User: The target is a bacterial carbonic anhydrase, an enzyme that interconverts carbon dioxide and bicarbonate.

Target sequence: MRFCTVINCMDGRVQLPVIQYLQNRFNCEYVDVISEPGPNRILAEQTDSTLIASILSRLTISVDKHQSRQIAVVGHHDCAGNPVSKETQLEHLHKAVQFIARRYPEHTVIGLWVDENWRVEEVC

Starting minibinder, 90 residues: NHHIRQMLKAKIENATFRINLDKDLIQTFIRKIKRNKENIKELKAEGSEEAKALVKRYKRDNKKYIEAILYYKAEIKALIAKVKELKALL

Predicted structure:
Amino acid sequence: MRFCTVINCMDGRVQLPVIQYLQNRFNCEYVDVISEPGPNRILAEQTDSTLIASILSRLTISVDKHQSRQIAVVGHHDCAGNPVSKETQLEHLHKAVQFIARRYPEHTVIGLWVDENWRVEEVC
Amino acid sequence: NHHIRQMLKAKIENATFRINLDKDLIQTFIRKIKRNKENIKELKAEGSEEAKALVKRYKRDNKKYIEAILYYKAEIKALIAKVKELKALL
Repeated sequence: MRFCTVINCMDGRVQLPVIQYLQNRFNCEYVDVISEPGPNRILAEQTDSTLIASILSRLTISVDKHQSRQIAVVGHHDCAGNPVSKETQLEHLHKAVQFIARRYPEHTVIGLWVDENWRVEEVC
Repeated sequence: NHHIRQMLKAKIENATFRINLDKDLIQTFIRKIKRNKENIKELKAEGSEEAKALVKRYKRDNKKYIEAILYYKAEIKALIAKVKELKALL
């Protein structure tokens, strides 16, 4: 069985679109979900050390126990946890992806944007 | 001022947490490099085409771990300097 991992927003509107995108993109049966409000901001700003540690601990479980080698980070339109412009959300997303990729250098790490029509675009 | 001291202490705690997180990560990469070197030695003795492919992958992974260690050592050095600067303001 093949697993990948997503660090996604808790927003219900983006769950199925992101899971379905990743199943096709990474040819995986299952997507382990790590959920936060505005995870691109959380990982980019790095001001909550306890929350960062919790996210990384859950990511390590997915990588170690399920042998996930492919990781995605999500930003999306109308995100309550990151209520800033799309440009700023994308800046946060790039920083978040870079942070995760540096900590998991043997893994593939991508950034996903979910637009106003709830469609998924791979942006980094 | 009490509010300024609280803010500085919080920044010091966050930077110290990052230093420790990065140190633990470096140790993890070191252990992975050692394990991969042991696997490479065993696989080279086997010599099959499948074993040769795995050796190539382990060597590539070890190069990535080494590059990451260098990055995090530099980040730790910068964070240590930041902590010293912040403590001088208390």

Where is the binding site?

Model: It spans target helix residues Ser49, Ile52, Ala53, Leu56, Phe99, Arg102 and Arg103, and loop residues Gln46, Thr47, Arg69, Pro105 and Glu106. All structures and binding changes here are computed predictions, not laboratory measurements. Each variant alters the template, meaning the best binder so far.

User: Arg57, in binder helix 2, lies near the target's like-charged Arg69. What does leucine in its place do?

Model: It is predicted to be strongly deleterious. No reliable pose emerges, and the contacts don't explain why removing an apparent repulsion hurts.

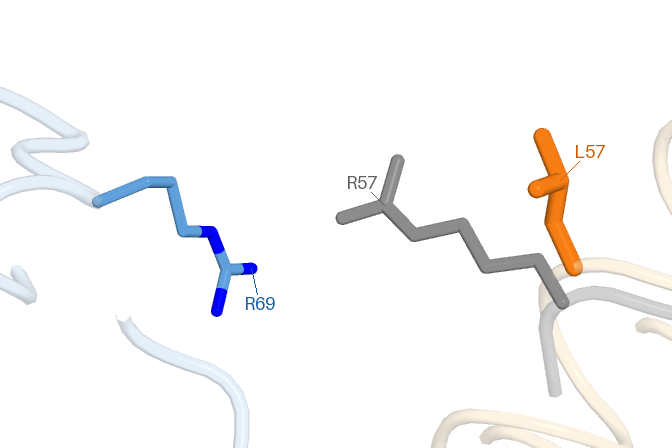
Leucine (orange) in place of Arg57 (gray), with target Arg69 in blue. The close-ups each come from a single predicted structure, whose polar contacts are dashed; the description keeps to bonds found in a majority of the models.

User: And alanine in place of Tyr71, which rests against target Arg102 from helix 2?

Model: Predicted affinity decreases sharply, and the binder's placement becomes uncertain. A methyl group probably cannot cover the arginine as a ring does.

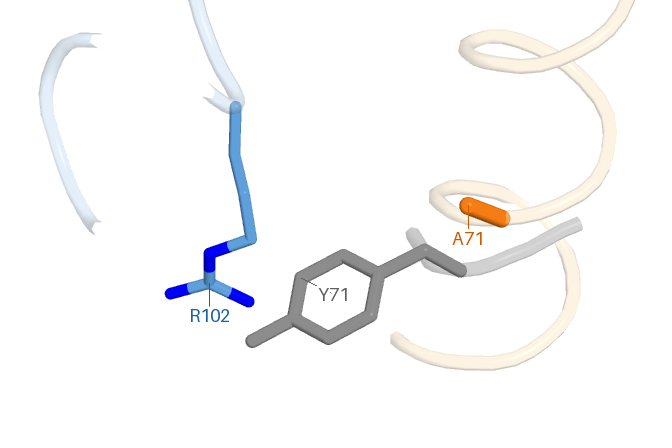
Alanine in place of Tyr71, with target Arg102.

User: In helix 1, Leu21 contacts target Arg103. What about tyrosine there?

Model: This variant is expected to be a much weaker binder. It has no dependable pose, perhaps because the ring is too bulky for leucine's space.

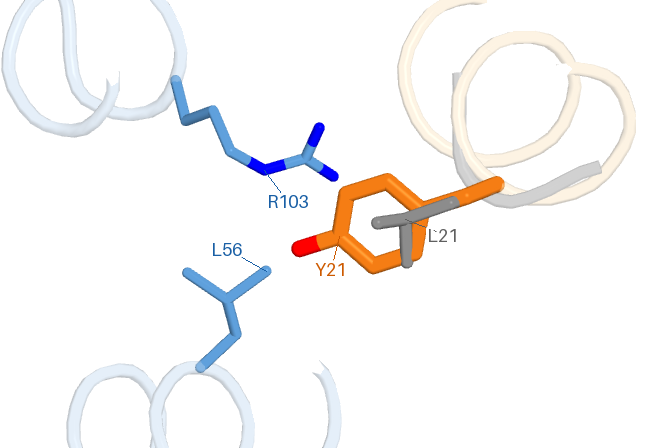
Tyrosine in place of Leu21, overlaid on the template's pose, with target Leu56 and Arg103.

User: What about lysine in place of Asp22, the helix 1 salt-bridge partner of target Arg103?

Model: That is expected to reduce affinity greatly. The complex is poorly defined, plausibly because an attraction becomes a repulsion.

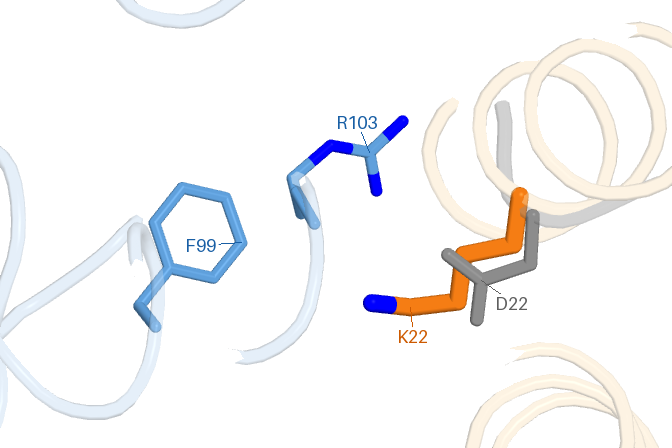
Lysine in place of Asp22, overlaid on the template's pose, with target Phe99 and Arg103.

User: Tyr65 in helix 2 lies against target Pro105 and Glu106, hydrogen bonding to the latter. How does histidine fare?

Model: It is predicted to be highly deleterious, leaving no trustworthy arrangement. The smaller, more polar ring may suit the proline poorly.

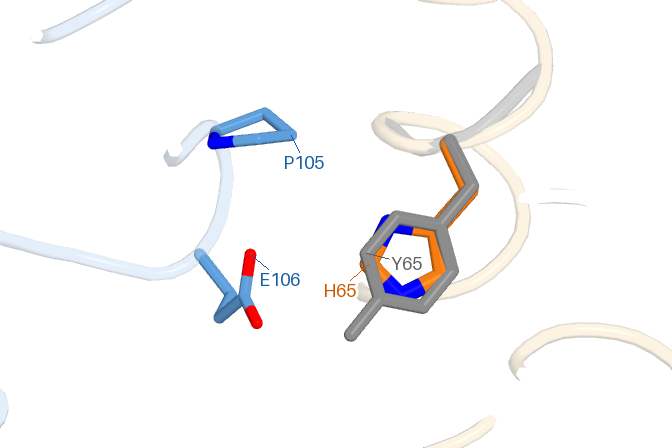
Histidine in place of Tyr65, overlaid on the template's pose, with target Pro105 and Glu106.

User: And aspartate in place of Lys32, which forms a salt bridge from helix 1 to target Glu106?

Model: Predicted affinity falls steeply, and the docking is unresolved. Aspartate presumably repels the glutamate that lysine attracts.

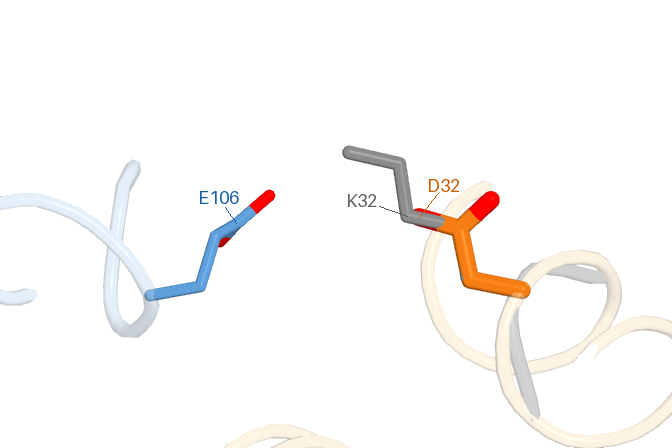
Aspartate in place of Lys32, overlaid on the template's pose, with target Glu106.

User: Arg18 in helix 1 hydrogen bonds to target Gln46. What does asparagine do there?

Model: A much weaker binder is expected, with no clear placement. Asparagine can hydrogen bond too, but may be too short to reach this surface.

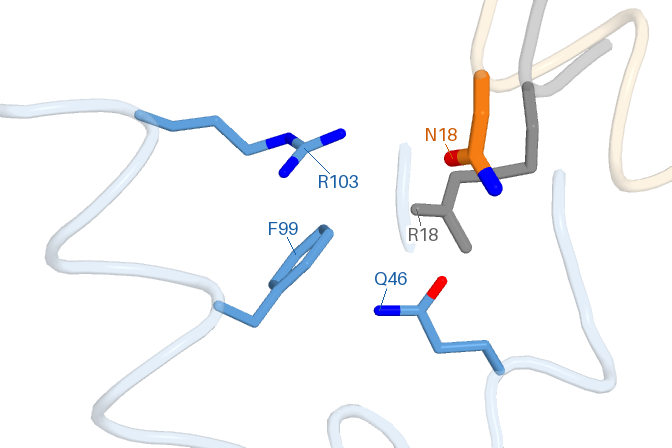
Asparagine in place of Arg18, with target Gln46, Phe99 and Arg103.

User: What about histidine in place of Asp61, which grazes target Glu106 from helix 2?

Model: Predicted affinity decreases. The pose is uncertain, and so faint an original contact offers little explanation.

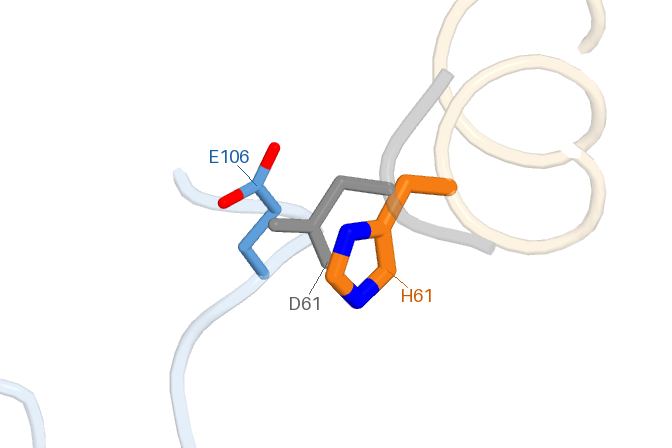
Histidine in place of Asp61, with target Glu106.

User: Ala68 in helix 2 only brushes target Arg102 and Pro105. How does methionine compare?

Model: The replacement is predicted to be severely deleterious. No convincing complex results, possibly because the long side chain crowds a close approach.

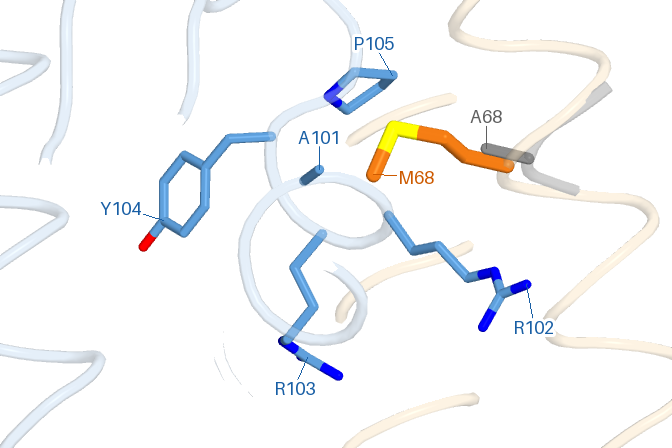
Methionine in place of Ala68, overlaid on the template's pose, with target residues Ala101 through Pro105.

User: And phenylalanine in place of Tyr65, whose ring meets target Pro105 and Glu106 and whose hydroxyl bonds to that glutamate?

Model: It is expected to enhance affinity greatly, and this variant becomes the template. The ring keeps both contacts without the hydrogen bond, while the backbone of binder Leu21 gains one to target Arg103. Taken with histidine's result, this suggests that a nonpolar ring matters more here than hydrogen bonding.

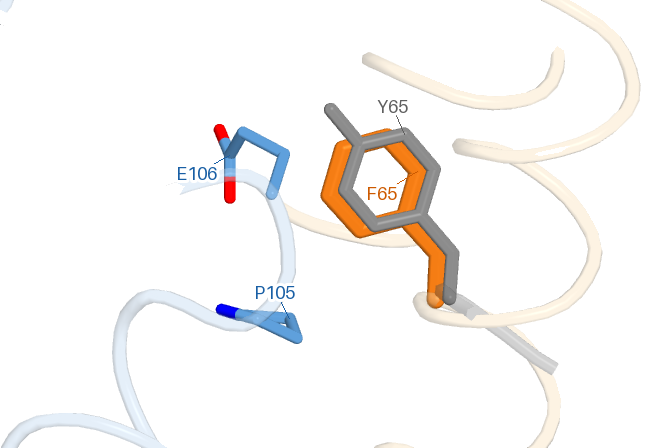
Phenylalanine in place of Tyr65, with target Pro105 and Glu106.

User: Leu25 in helix 1 leans on target Arg103. What happens with glycine?

Model: Predicted affinity increases, so the template now carries Gly25 alongside Phe65. Glycine hardly contacts that arginine, and binder Leu21 now reaches target Leu56. Binder Asp22 loses its salt bridge, and binder Asn14 its hydrogen bond to the backbone of target Ser49. Removing bulk may let the helix settle differently, outweighing those losses.

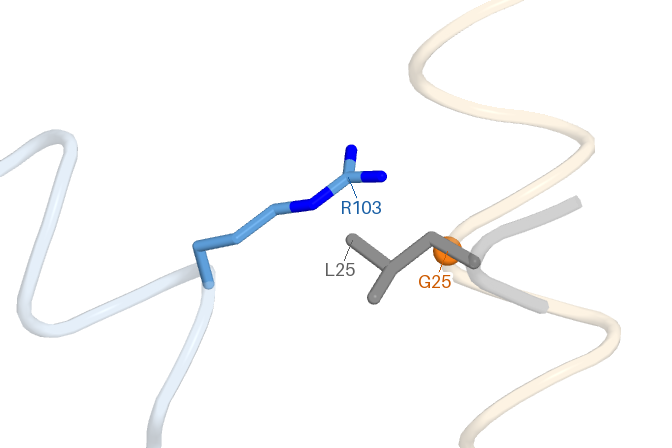
Glycine in place of Leu25, with target Arg103.

User: What about leucine in place of Lys9, a helix 1 residue without lasting target contact?

Model: It is predicted to be neutral, and the template keeps lysine. Leucine finds no stable partner either, probably because the position lies outside the interface.

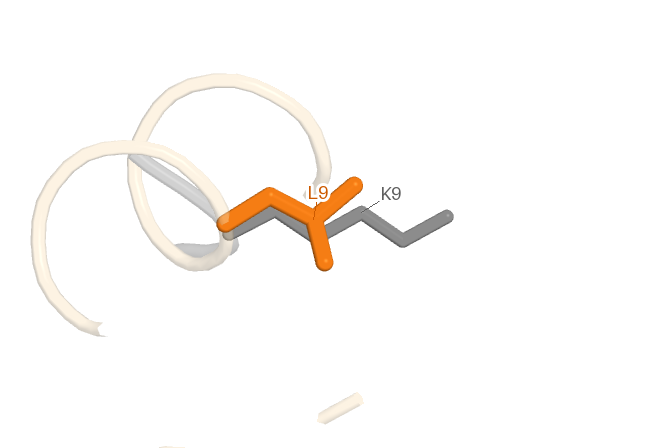
Leucine in place of Lys9, with no target residue near enough to draw.

User: And phenylalanine in place of Lys32, which still pairs with target Glu106?

Model: A large drop in affinity is expected, with no reliable pose. Since both acidic and aromatic replacements fare badly, the positive charge likely matters.

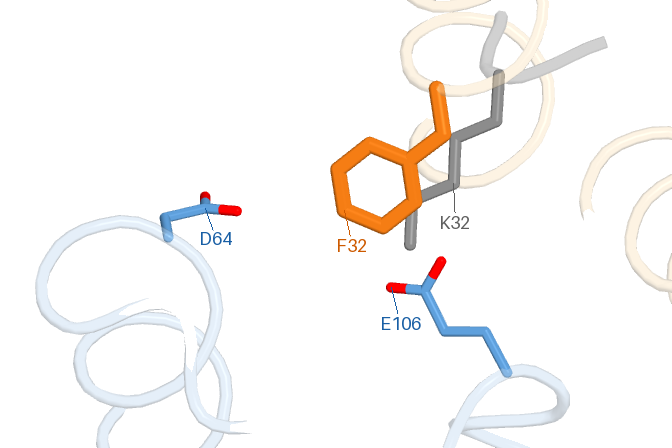
Phenylalanine in place of Lys32, with target Asp64 and Glu106.

User: Tyr71 still rests on target Arg102. How does glutamine do there?

Model: This variant is expected to be a weaker binder. Glutamine scarcely reaches the arginine, although binder Tyr72 gains a hydrogen bond to that residue's backbone and binder Glu75 a salt bridge to its side chain. These apparently cannot make up for the ring, which alanine also removes.

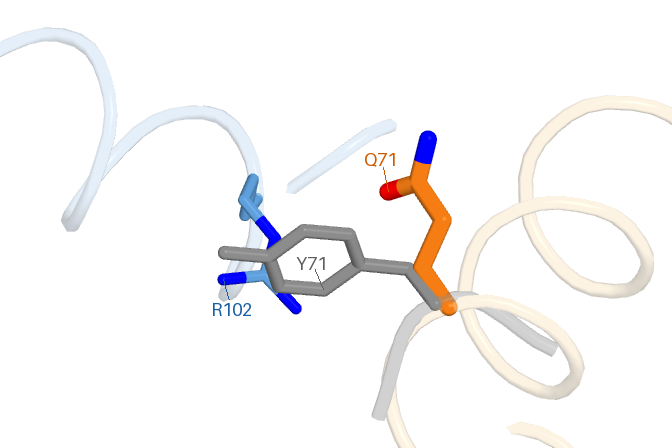
Glutamine in place of Tyr71, with target Arg102.

User: Leu21 now sits against target Leu56 and Arg103, with its backbone bonded to the arginine. What about serine?

Model: That is predicted to be deleterious. Only a glancing contact with target Arg103 remains. Considering tyrosine too, this position seems to need a medium-sized hydrophobic side chain.

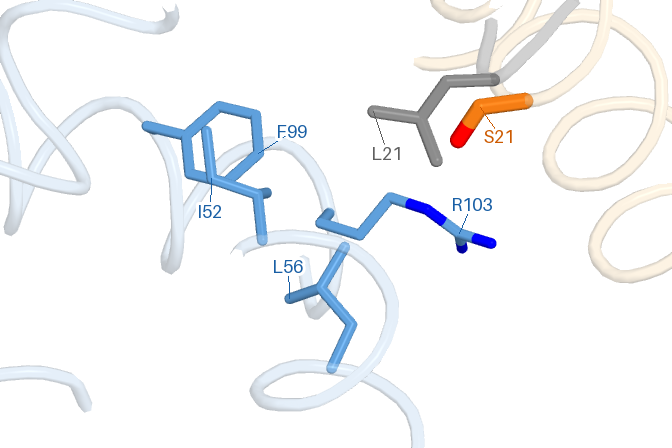
Serine in place of Leu21, with target Ile52, Leu56, Phe99 and Arg103.

User: And phenylalanine in place of Arg18, which in this template just skims target Gln46?

Model: It is predicted to be beneficial and joins the template. The ring lies against target Gln46 and Phe99, and binder Tyr72 gains a hydrogen bond to the backbone of target Arg102. A broad aromatic face probably covers this partly nonpolar patch better than flexible arginine or short asparagine.

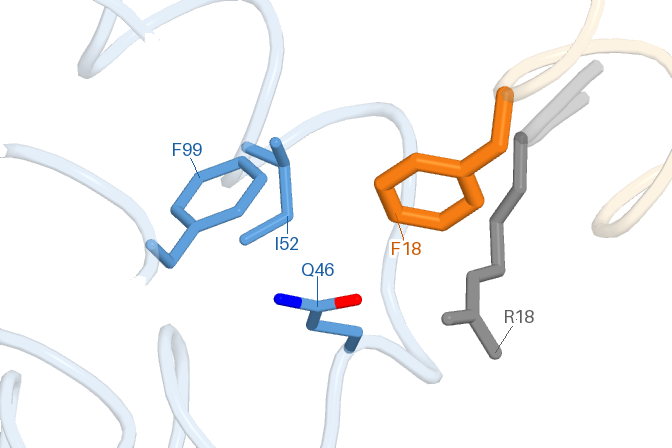
Phenylalanine in place of Arg18, with target Gln46, Ile52 and Phe99.

User: Which design is best overall?

Model: The one with phenylalanine in place of Arg18 and Tyr65, and glycine in place of Leu25. It is expected to be a much stronger binder than the starting design, and its interface is modelled with confidence.

Final sequence: NHHIRQMLKAKIENATFFINLDKDGIQTFIRKIKRNKENIKELKAEGSEEAKALVKRYKRDNKKFIEAILYYKAEIKALIAKVKELKALL

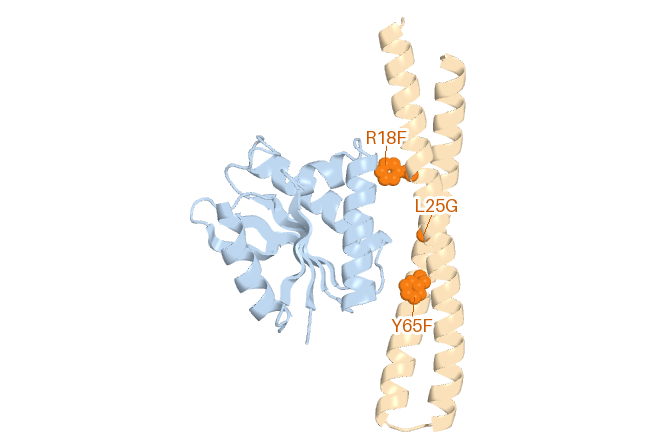
The final complex, with the target pale blue, the binder pale orange and the changed side chains as orange spheres.

User: What does this target want from a binder?

Model: The predictions favor aromatic and hydrophobic side chains along both helices. On binder helix 1, Phe17 covers target Ser49, Ile52 and Ala53, Phe18 meets target Gln46 and Phe99, Leu21 fits against target Leu56 and Arg103, and Phe29 spans target Arg103 and Pro105. On helix 2, they favor nonpolar Phe65 over target Pro105 and Glu106, with Tyr71 and Tyr72 against target Arg102.

Polar support comes from positive Lys32 opposite target Glu106, and from binder Asn14 and Tyr72 bonding to the target's backbone. The roles of binder Asn14, Phe17, Phe29 and Tyr72 rest on modelled contacts alone, since no variant changes them.

The predictions also favor keeping binder positions 25 and 68 small, and retaining Arg57 and Asp61, though the reasons for those two are unclear. They argue against reversing the charge at 22 or 32, removing the charge at 32, losing the ring at 71, placing a short polar side chain at 18 or a polar ring at 65, and making 21 much larger or smaller.